# A minibinder against a Lymphocystivirus MutT protein

The starting design is a 66-residue helical minibinder set against the antimutator GTP pyrophosphohydrolase MutT of Lymphocystivirus. All structures here are computed, and the effect of each change is inferred from prediction rather than measured.

Target sequence: MICDCCKFFIKKDSNKQLSLDYKQQKAGYVLMDSDQKTLVVKSASNKWGFPKGSVEEGETIKDCADRELMEETGIDAHCLPEDHKIVKCNNVIYFIVKNVDFNDFLPFNLCKIDVLGIGIVSISCLKSCDGSLVTSNIKQFLKKFLSTLI

Starting binder: QPYNYRPARKGAIKMLGISEKELDKKLKKVMKNADLFMDFLEVALSGSLDDPELRKKWEKIEKIMQ

Predicted complex (target, then binder):
């Protein structure tokens, strides 16, 4: 995903062993700006996907999404626009938030996040990129819910 | 199926006759179960309990909210 419209913020690699993907309930965010760009993170699988993670004991779905957004990007969900759309894609509930100004969260504090990198990428580049660069979850999301983002 | 969250909350407030703070308190248990949460969104946005399937979903949700 290399184009003038995409921005990537990469931290030095830390090797993590890939864990088995259980069908535990997950939650996360799909953030969109007004310019058809979305925020993605590079997971331990070395693939780009939406910020998300497994729901922990005692937390709500929303608590999980908010916690994972903070852990993976440093973004405080309370600073986001209030208008959400909610979808379930396989075992992931996504909170879709439009009209986000990503400049409000720059610079990302890369030494404190739990991912290998952050990307602000156009939807068109994400759709057309080499499928090996992205998670299966994001591919399935775009297949089902692209119209929700536009 | 995407659900608009703010209208769902307003629909639930109207259906239950409660404040927004009371709704947040009651939703904590529902929001721990993904299927219940998605059912809540569907029913609250429907604006009606005339559909027997939506009524069944809502009755289960009300039990959890107690």
């Amino acid at each position: 995903m290399i184009c003038d419209c995409c921005k990537f913020f990469i931290k030095k690699d830390s090797n993590k062993q890939l864990s088995l993907d259980y069908k535990q309930q997950k939650a996360g965010y799909v953030l969109m700006d007004s310019d058809q760009k979305t925020l993605v993170v590079k997971s331990a699988s070395n693939k780009w996907g939406f910020p998300k993670g497994s729901v922990e004991e005692g937390e709500t779905i929303k608590d999980c999404a908010d916690r994972e957004l903070m852990e993976e990007t440093g973004i405080d969900a309370h600073c986001l626009p209030e208008d959400h759309k909610i979808v379930k894609c396989n075992n992931v509930i996504y909170f879709i938030v439009k009209n986000v100004d990503f400049n409000d969260f720059l610079p990302f504090n890369l030494c404190k996040i739990d991912v290998l990198g952050i990307g602000i990428v156009s939807i068109s580049c994400l759709k057309s990129c080499d499928g090996s660069l992205v998670t299966s979850n994001i591919k399935q999301f775009l297949k089902k819910f692209l119209s929700t983002l536009i | 199926q995407p659900y608009n969250y703010r209208p769902a909350r307003k629909g639930a407030i109207k259906m239950l006759g409660i404040s927004e703070k009371e709704l947040d308190k009651k939703l904590k248990k529902v929001m721990k179960n993904a299927d219940l949460f998605m059912d809540f969104l569907e029913v609250a946005l429907s604006g009606s309990l005339d559909d027997p399937e939506l009524r069944k979903k809502w009755e289960k949700i009300e039990k959890i909210m107690q």

The binder's amino terminus runs alongside a target strand, with backbone hydrogen bonds from Y3 to target I86 and from Y5 to target H84. On the binder's second helix, M31 bonds through its backbone to target I61, and both M31 and K32 lie against target T60. The third helix sets A34, F37, M38 and L41 on a largely hydrophobic patch around target I86, I93 and F95, while binder D35 forms a salt bridge with target K88.

## The first helix and the target strand

The first step is K10→E, a charge reversal at a first-helix position with no steady target contact. If the binder takes on this change, its engagement with the target will likely be preserved. E10 also stays clear of the target, which probably explains the indifference. The starting design remains the running best.

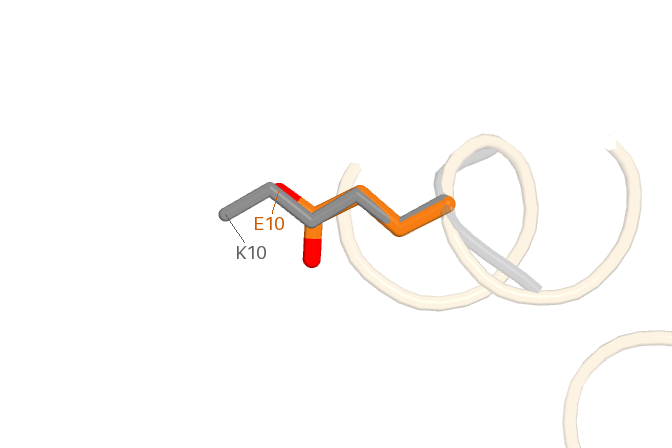
Binder K10→E, with no target residue near enough to draw; in the close-ups, old side chains are gray, new ones orange and target residues blue. Throughout, dashed lines are the polar contacts of just the one model drawn; the text follows the consensus of the predictions, so the two can differ.

Y5→N replaces a tyrosine that bonds to the backbone of target H84 and rests on H84 and I86. The change appears highly detrimental to predicted binding and is dropped. The variant has no reliable pose, so contacts cannot explain the loss, but the side chain here seems to matter even though the hydrogen bond belongs to the backbone.

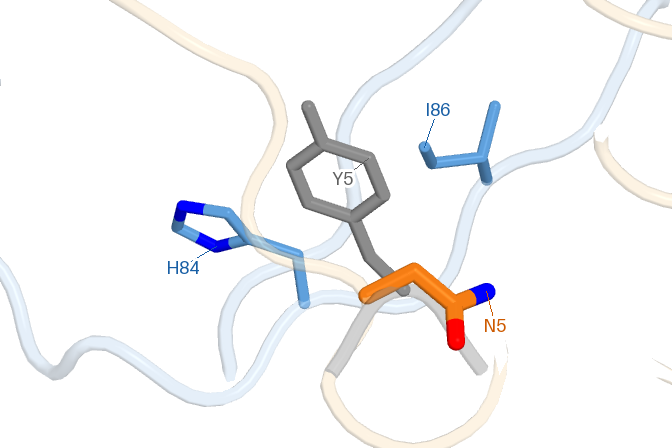
Y5→N, overlaid on the earlier pose, with target H84 and I86.

The next step combines P2→I, Y5→S, I13→A and F37→Y. Beforehand, P2 touches target T148, Y5 lies on H84 and I86, I13 has no steady partner, and F37 meets I86 and F95. When these changes are modeled, the complex is stabilized, and the variant becomes the running best.

I2 now reaches across target K85, V87, F145 and T148. S5 keeps the backbone bond and adds hydrogen bonds to the backbone and side chain of H84. A13 touches nothing on the target, and Y37 retains only F95. Binder M31, A34 and M38 lose contact with target K62, I93 and V87, respectively. Better nonpolar coverage at position 2 and the serine's bonds plausibly outweigh these losses, though no single change can be credited.

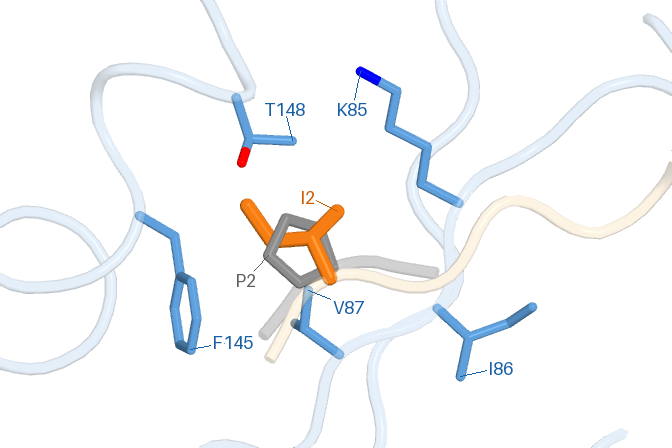
P2→I with target K85, I86, V87, F145 and T148.

## The second and third helices

M31→F, K32→E, A34→I and L41→M come together. M31 and K32 sit on target T60, with M31 also bonded to I61, while A34 touches Q25 and L41 touches I86. Following these changes, predicted binding is sharply reduced, and none is kept. No dependable pose emerges. Added bulk at 31 and 34 may crowd the interface, but the effects cannot be separated.

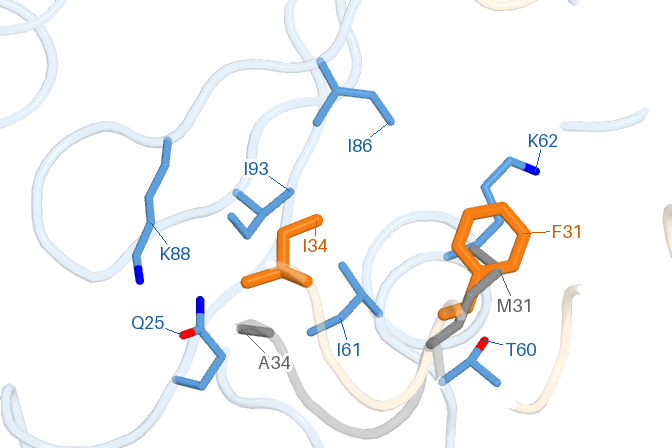
A34→I and M31→F among target residues including Q25, T60, I61 and I93.

M31→E alone puts a charge on the residue that meets target T60 and I61. Benchmarked against the running best, the variant ranks lower for predicted binding and is set aside. E31 keeps both interactions, while binder Y37 shifts from target F95 to I61 and I86. A carboxylate may be costly to shield from water where methionine sits comfortably, and the altered packing could also contribute.

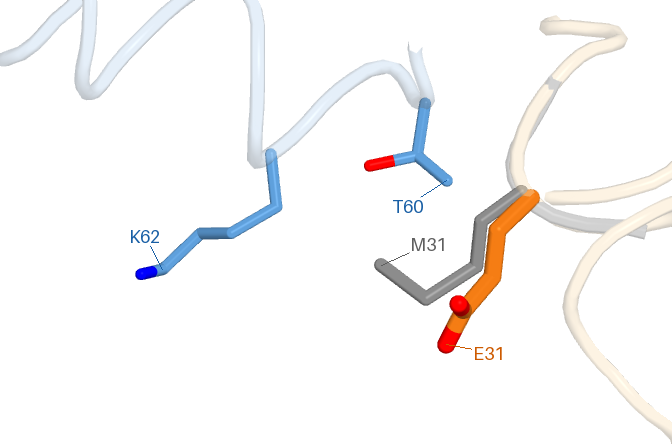
M31→E beside target T60 and K62.

The next group is I2→T, K32→V, D35→E and Y37→E. It affects the isoleucine's patch around target V87 and F145, the lysine's contact with T60, the salt bridge to K88 and the ring against F95. If the binder takes on all of these, its engagement will likely be severely impaired, so they are discarded. The binder cannot be placed with confidence. Making positions 2 and 37 polar, where both face hydrophobic surface, is a plausible cause.

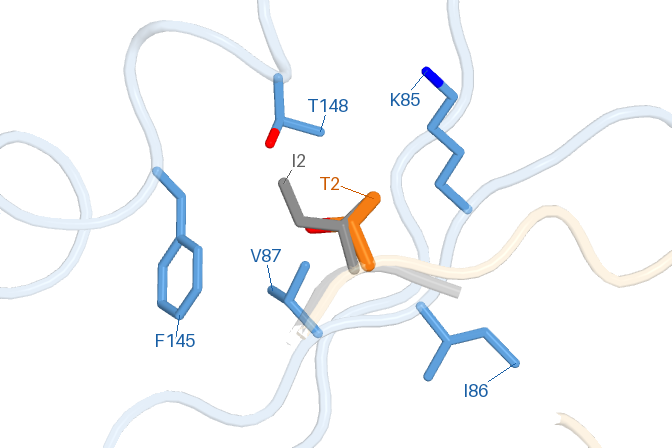
I2→T with target K85, I86, V87, F145 and T148.

L45→S exchanges a third-helix leucine that has no steady target contact for a small polar residue. It appears beneficial to predicted binding and joins the running best. S45 makes no steady contact either, so the interface offers no explanation; an indirect effect on the binder's own helices is possible.

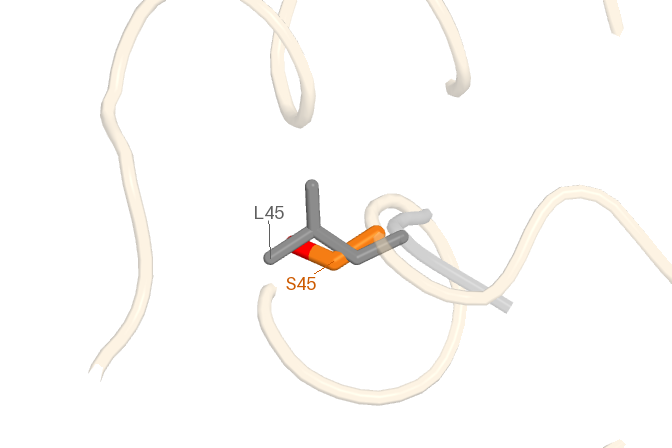
L45→S, with no target residue near enough to draw.

## The amino terminus and the contact at target T60

S5→T adds a methyl group to a serine that, in the running best, lies on target H84 and hydrogen-bonds to its backbone. When this is modeled, the complex is strongly destabilized, and serine stays. T5 preserves those interactions, and both it and binder Y37 gain contact with target I86, so lost contacts are not the explanation. Since the much larger tyrosine is accommodated here, shape may matter more than size: threonine branches next to the backbone and could strain the start of the helix.

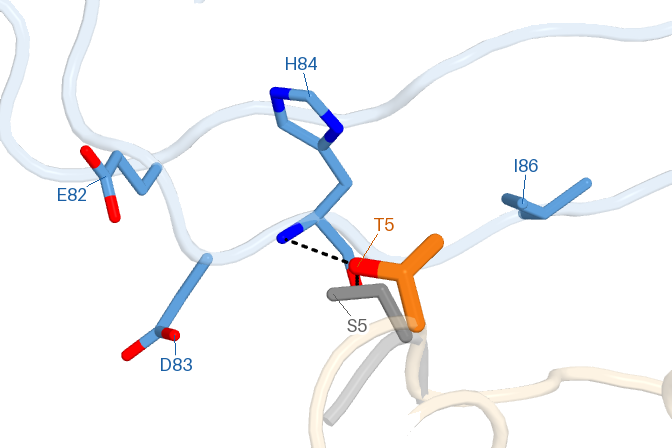
S5→T beside target E82, D83, H84 and I86.

I2→Q puts an amide in place of the side chain spanning target K85, V87, F145 and T148. Following the change, modeled binding is reduced, and isoleucine is retained. Q2 hydrogen-bonds to T148 and lies against it, but leaves the rest of the patch. The polar bond apparently cannot repay the lost hydrophobic packing, which supports a role for I2 in the earlier gain.

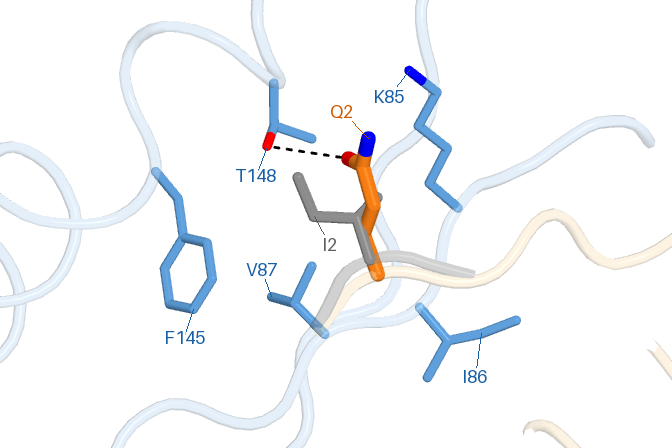
I2→Q with target K85, I86, V87, F145 and T148.

M31→I keeps a hydrophobic residue at the site that touches target T60 and bonds to I61. Against the running best, this variant ranks far lower for predicted binding and is not adopted. It yields no trustworthy pose. Taken with the glutamate result, this suggests that the site favors a flexible, unbranched and uncharged side chain.

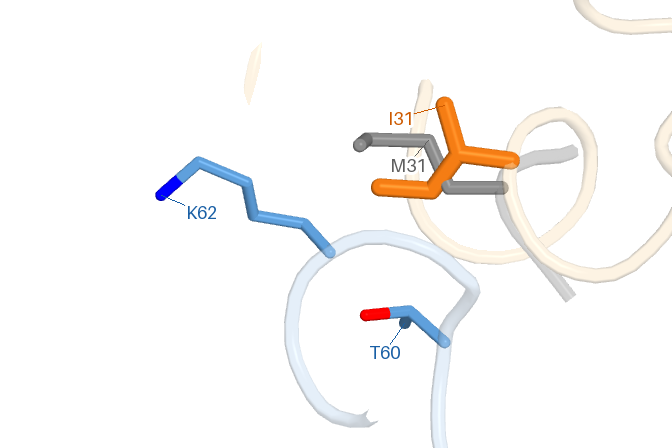
M31→I beside target T60 and K62.

R6→K, A12→G and K21→E follow as a group. In the running best, R6 lies against target D83 and forms a salt bridge with it, while A12 and K21 have no steady target contact. If the binder takes on these changes, its engagement will likely be enhanced, and they are carried forward. K6 still touches D83 but loses the salt bridge, and G12 and E21 remain away from the target. The contacts do not account for the gain, although the salt bridge seems dispensable.

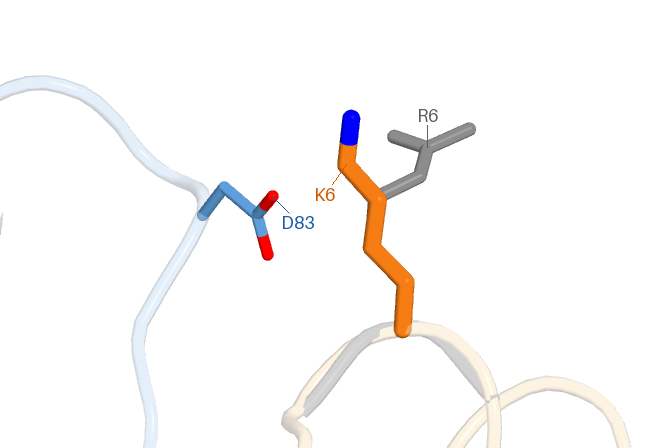
R6→K beside target D83.

## The hydrophobic patch and its rim

K28→S, D35→Y, Y37→V and M38→W are applied together. K28 only grazes target T60, D35 pairs with K88, Y37 rests on F95, and M38 lies against K88 and I93. The combination appears very detrimental to predicted binding and is dropped. With no reliable pose, the cause is uncertain: the group removes a salt bridge and the ring at 37 while introducing bulky aromatics near K88.

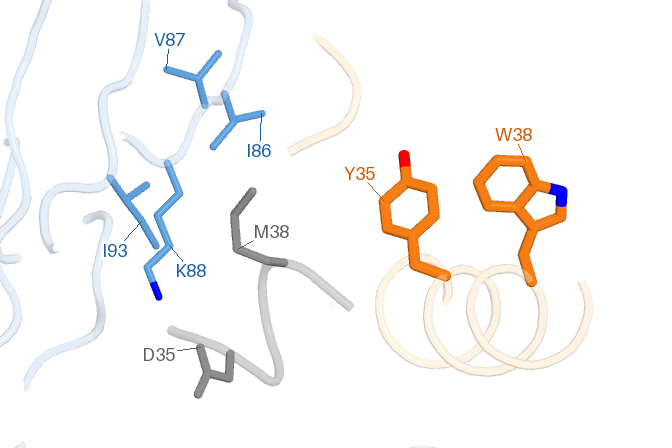
M38→W and D35→Y, overlaid on the earlier pose, with target I86, V87, K88 and I93.

Another step joins I2→F, N4→A, M31→L and Y37→I. I2 covers the patch around target V87, N4 by now hydrogen-bonds to K85, M31 meets T60 and I61, and Y37 touches F95. When the set is modeled, the complex is greatly destabilized, leaving the running best unchanged. No convincing placement is found. Every replacement is nonpolar, so hydrophobicity alone seems insufficient; altered shapes or the missing hydrogen bond may be responsible.

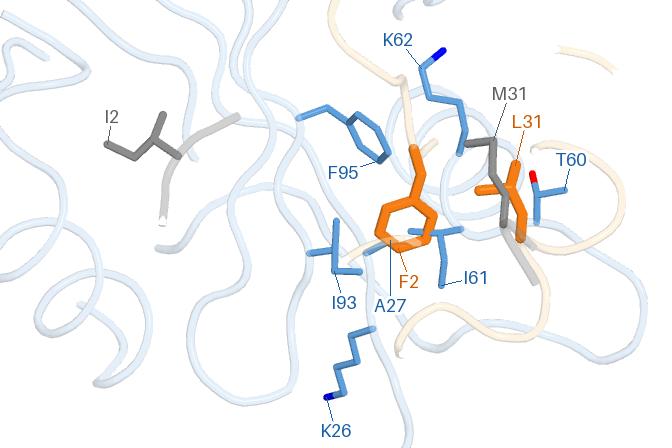
I2→F and M31→L, overlaid on the earlier pose, with target residues including T60, I61, K62 and F95.

N4→D, S5→A, K6→R and L41→V alter the residues facing target K85, H84, D83 and I86, respectively. Following these changes, predicted binding is reduced, and they are not kept. D4 gains a salt bridge to K85. A5 retains its backbone bond to H84 but lacks the serine's additional bond, while R6 and V41 only skim their partners. Binder A5, Y37 and M38 all gain contact with I86. The missing hydroxyl and shorter side chain at 41 may outweigh these gains.

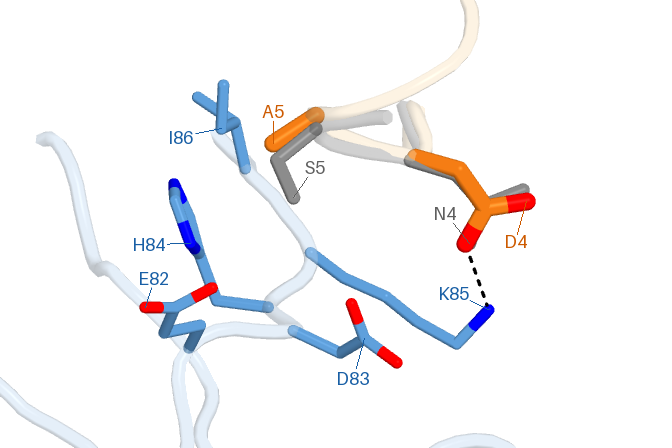
S5→A and N4→D along target E82, D83, H84, K85 and I86.

A34→L, Y37→R and L41→G change the third-helix residues resting on target Q25, F95 and I86. Compared with the running best, the variant ranks far lower for predicted binding and is discarded. Its pose is unresolved. Crowding at 34, a charge against the hydrophobic patch and a helix-weakening glycine at 41 could each contribute.

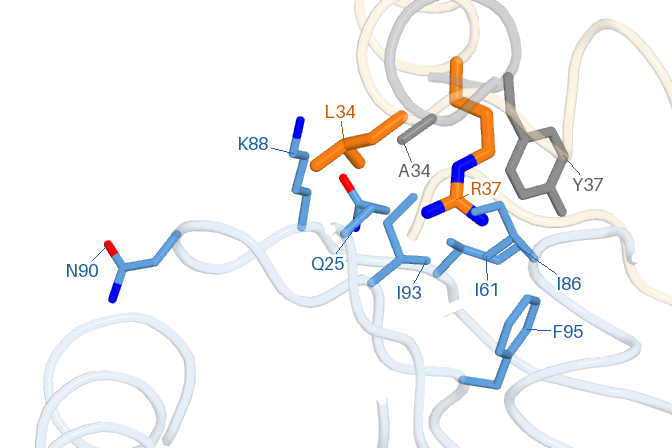
A34→L and Y37→R, overlaid on the earlier pose, with target residues including Q25, I86, I93 and F95.

N4→D returns alongside K32→L and M38→Q. N4 bonds to target K85, K32 touches T60, and M38 packs against K88 and I93. If the binder takes on this set, its engagement will likely be greatly impaired, so the running best stands. The prediction gives no dependable pose. Because D4 is compatible with a defined pose in its earlier combination, suspicion leans toward the polar Q38 or the loss of K32 near target E59, though neither is isolated.

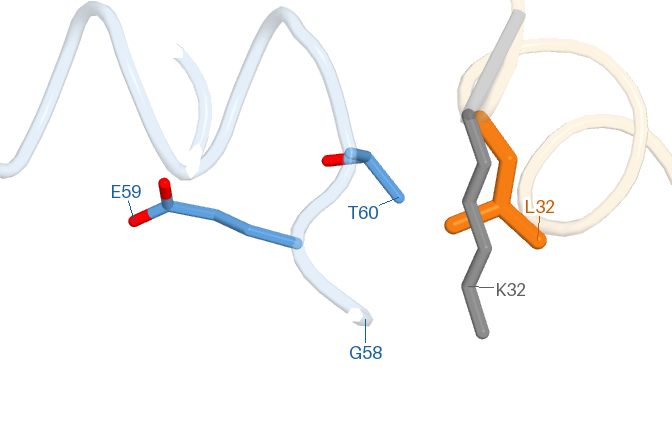
K32→L beside target G58, E59 and T60.

## What the target wants from a binder

The best design overall carries P2→I, Y5→S, R6→K, A12→G, I13→A, K21→E, F37→Y and L45→S. It has a confidently modeled interface and ranks far above the start for predicted binding.

Final binder: QIYNSKPARKGGAKMLGISEEELDKKLKKVMKNADLYMDFLEVASSGSLDDPELRKKWEKIEKIMQ

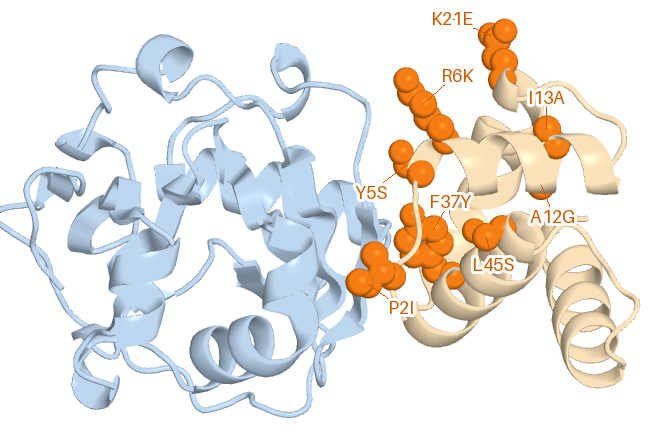
The whole final complex, with the target pale blue, the binder pale orange and side chains that differ from the start as orange spheres.

The predictions favor an amino terminus that pairs with the backbone of target H84 and I86 through binder positions 5 and 3. Isoleucine at 2 covers target V87 and F145, asparagine at 4 bonds to K85, and serine at 5 adds a hydrogen bond to H84. At binder position 31, against target T60 and I61, methionine is preferred. The clearest changes to avoid, each tested alone, are glutamine at 2, asparagine or threonine at 5, and glutamate or isoleucine at 31.

Evidence for the remaining contacts comes from grouped changes and is less certain. It favors lysine at binder position 32 against target T60, a small residue at 34 near Q25, aspartate at 35 for K88, an aromatic ring at 37 on F95, methionine at 38 against I93 and leucine at 41 on I86. Extra bulk or charge within this hydrophobic patch is best avoided, and an added contact is no assurance of stronger predicted binding.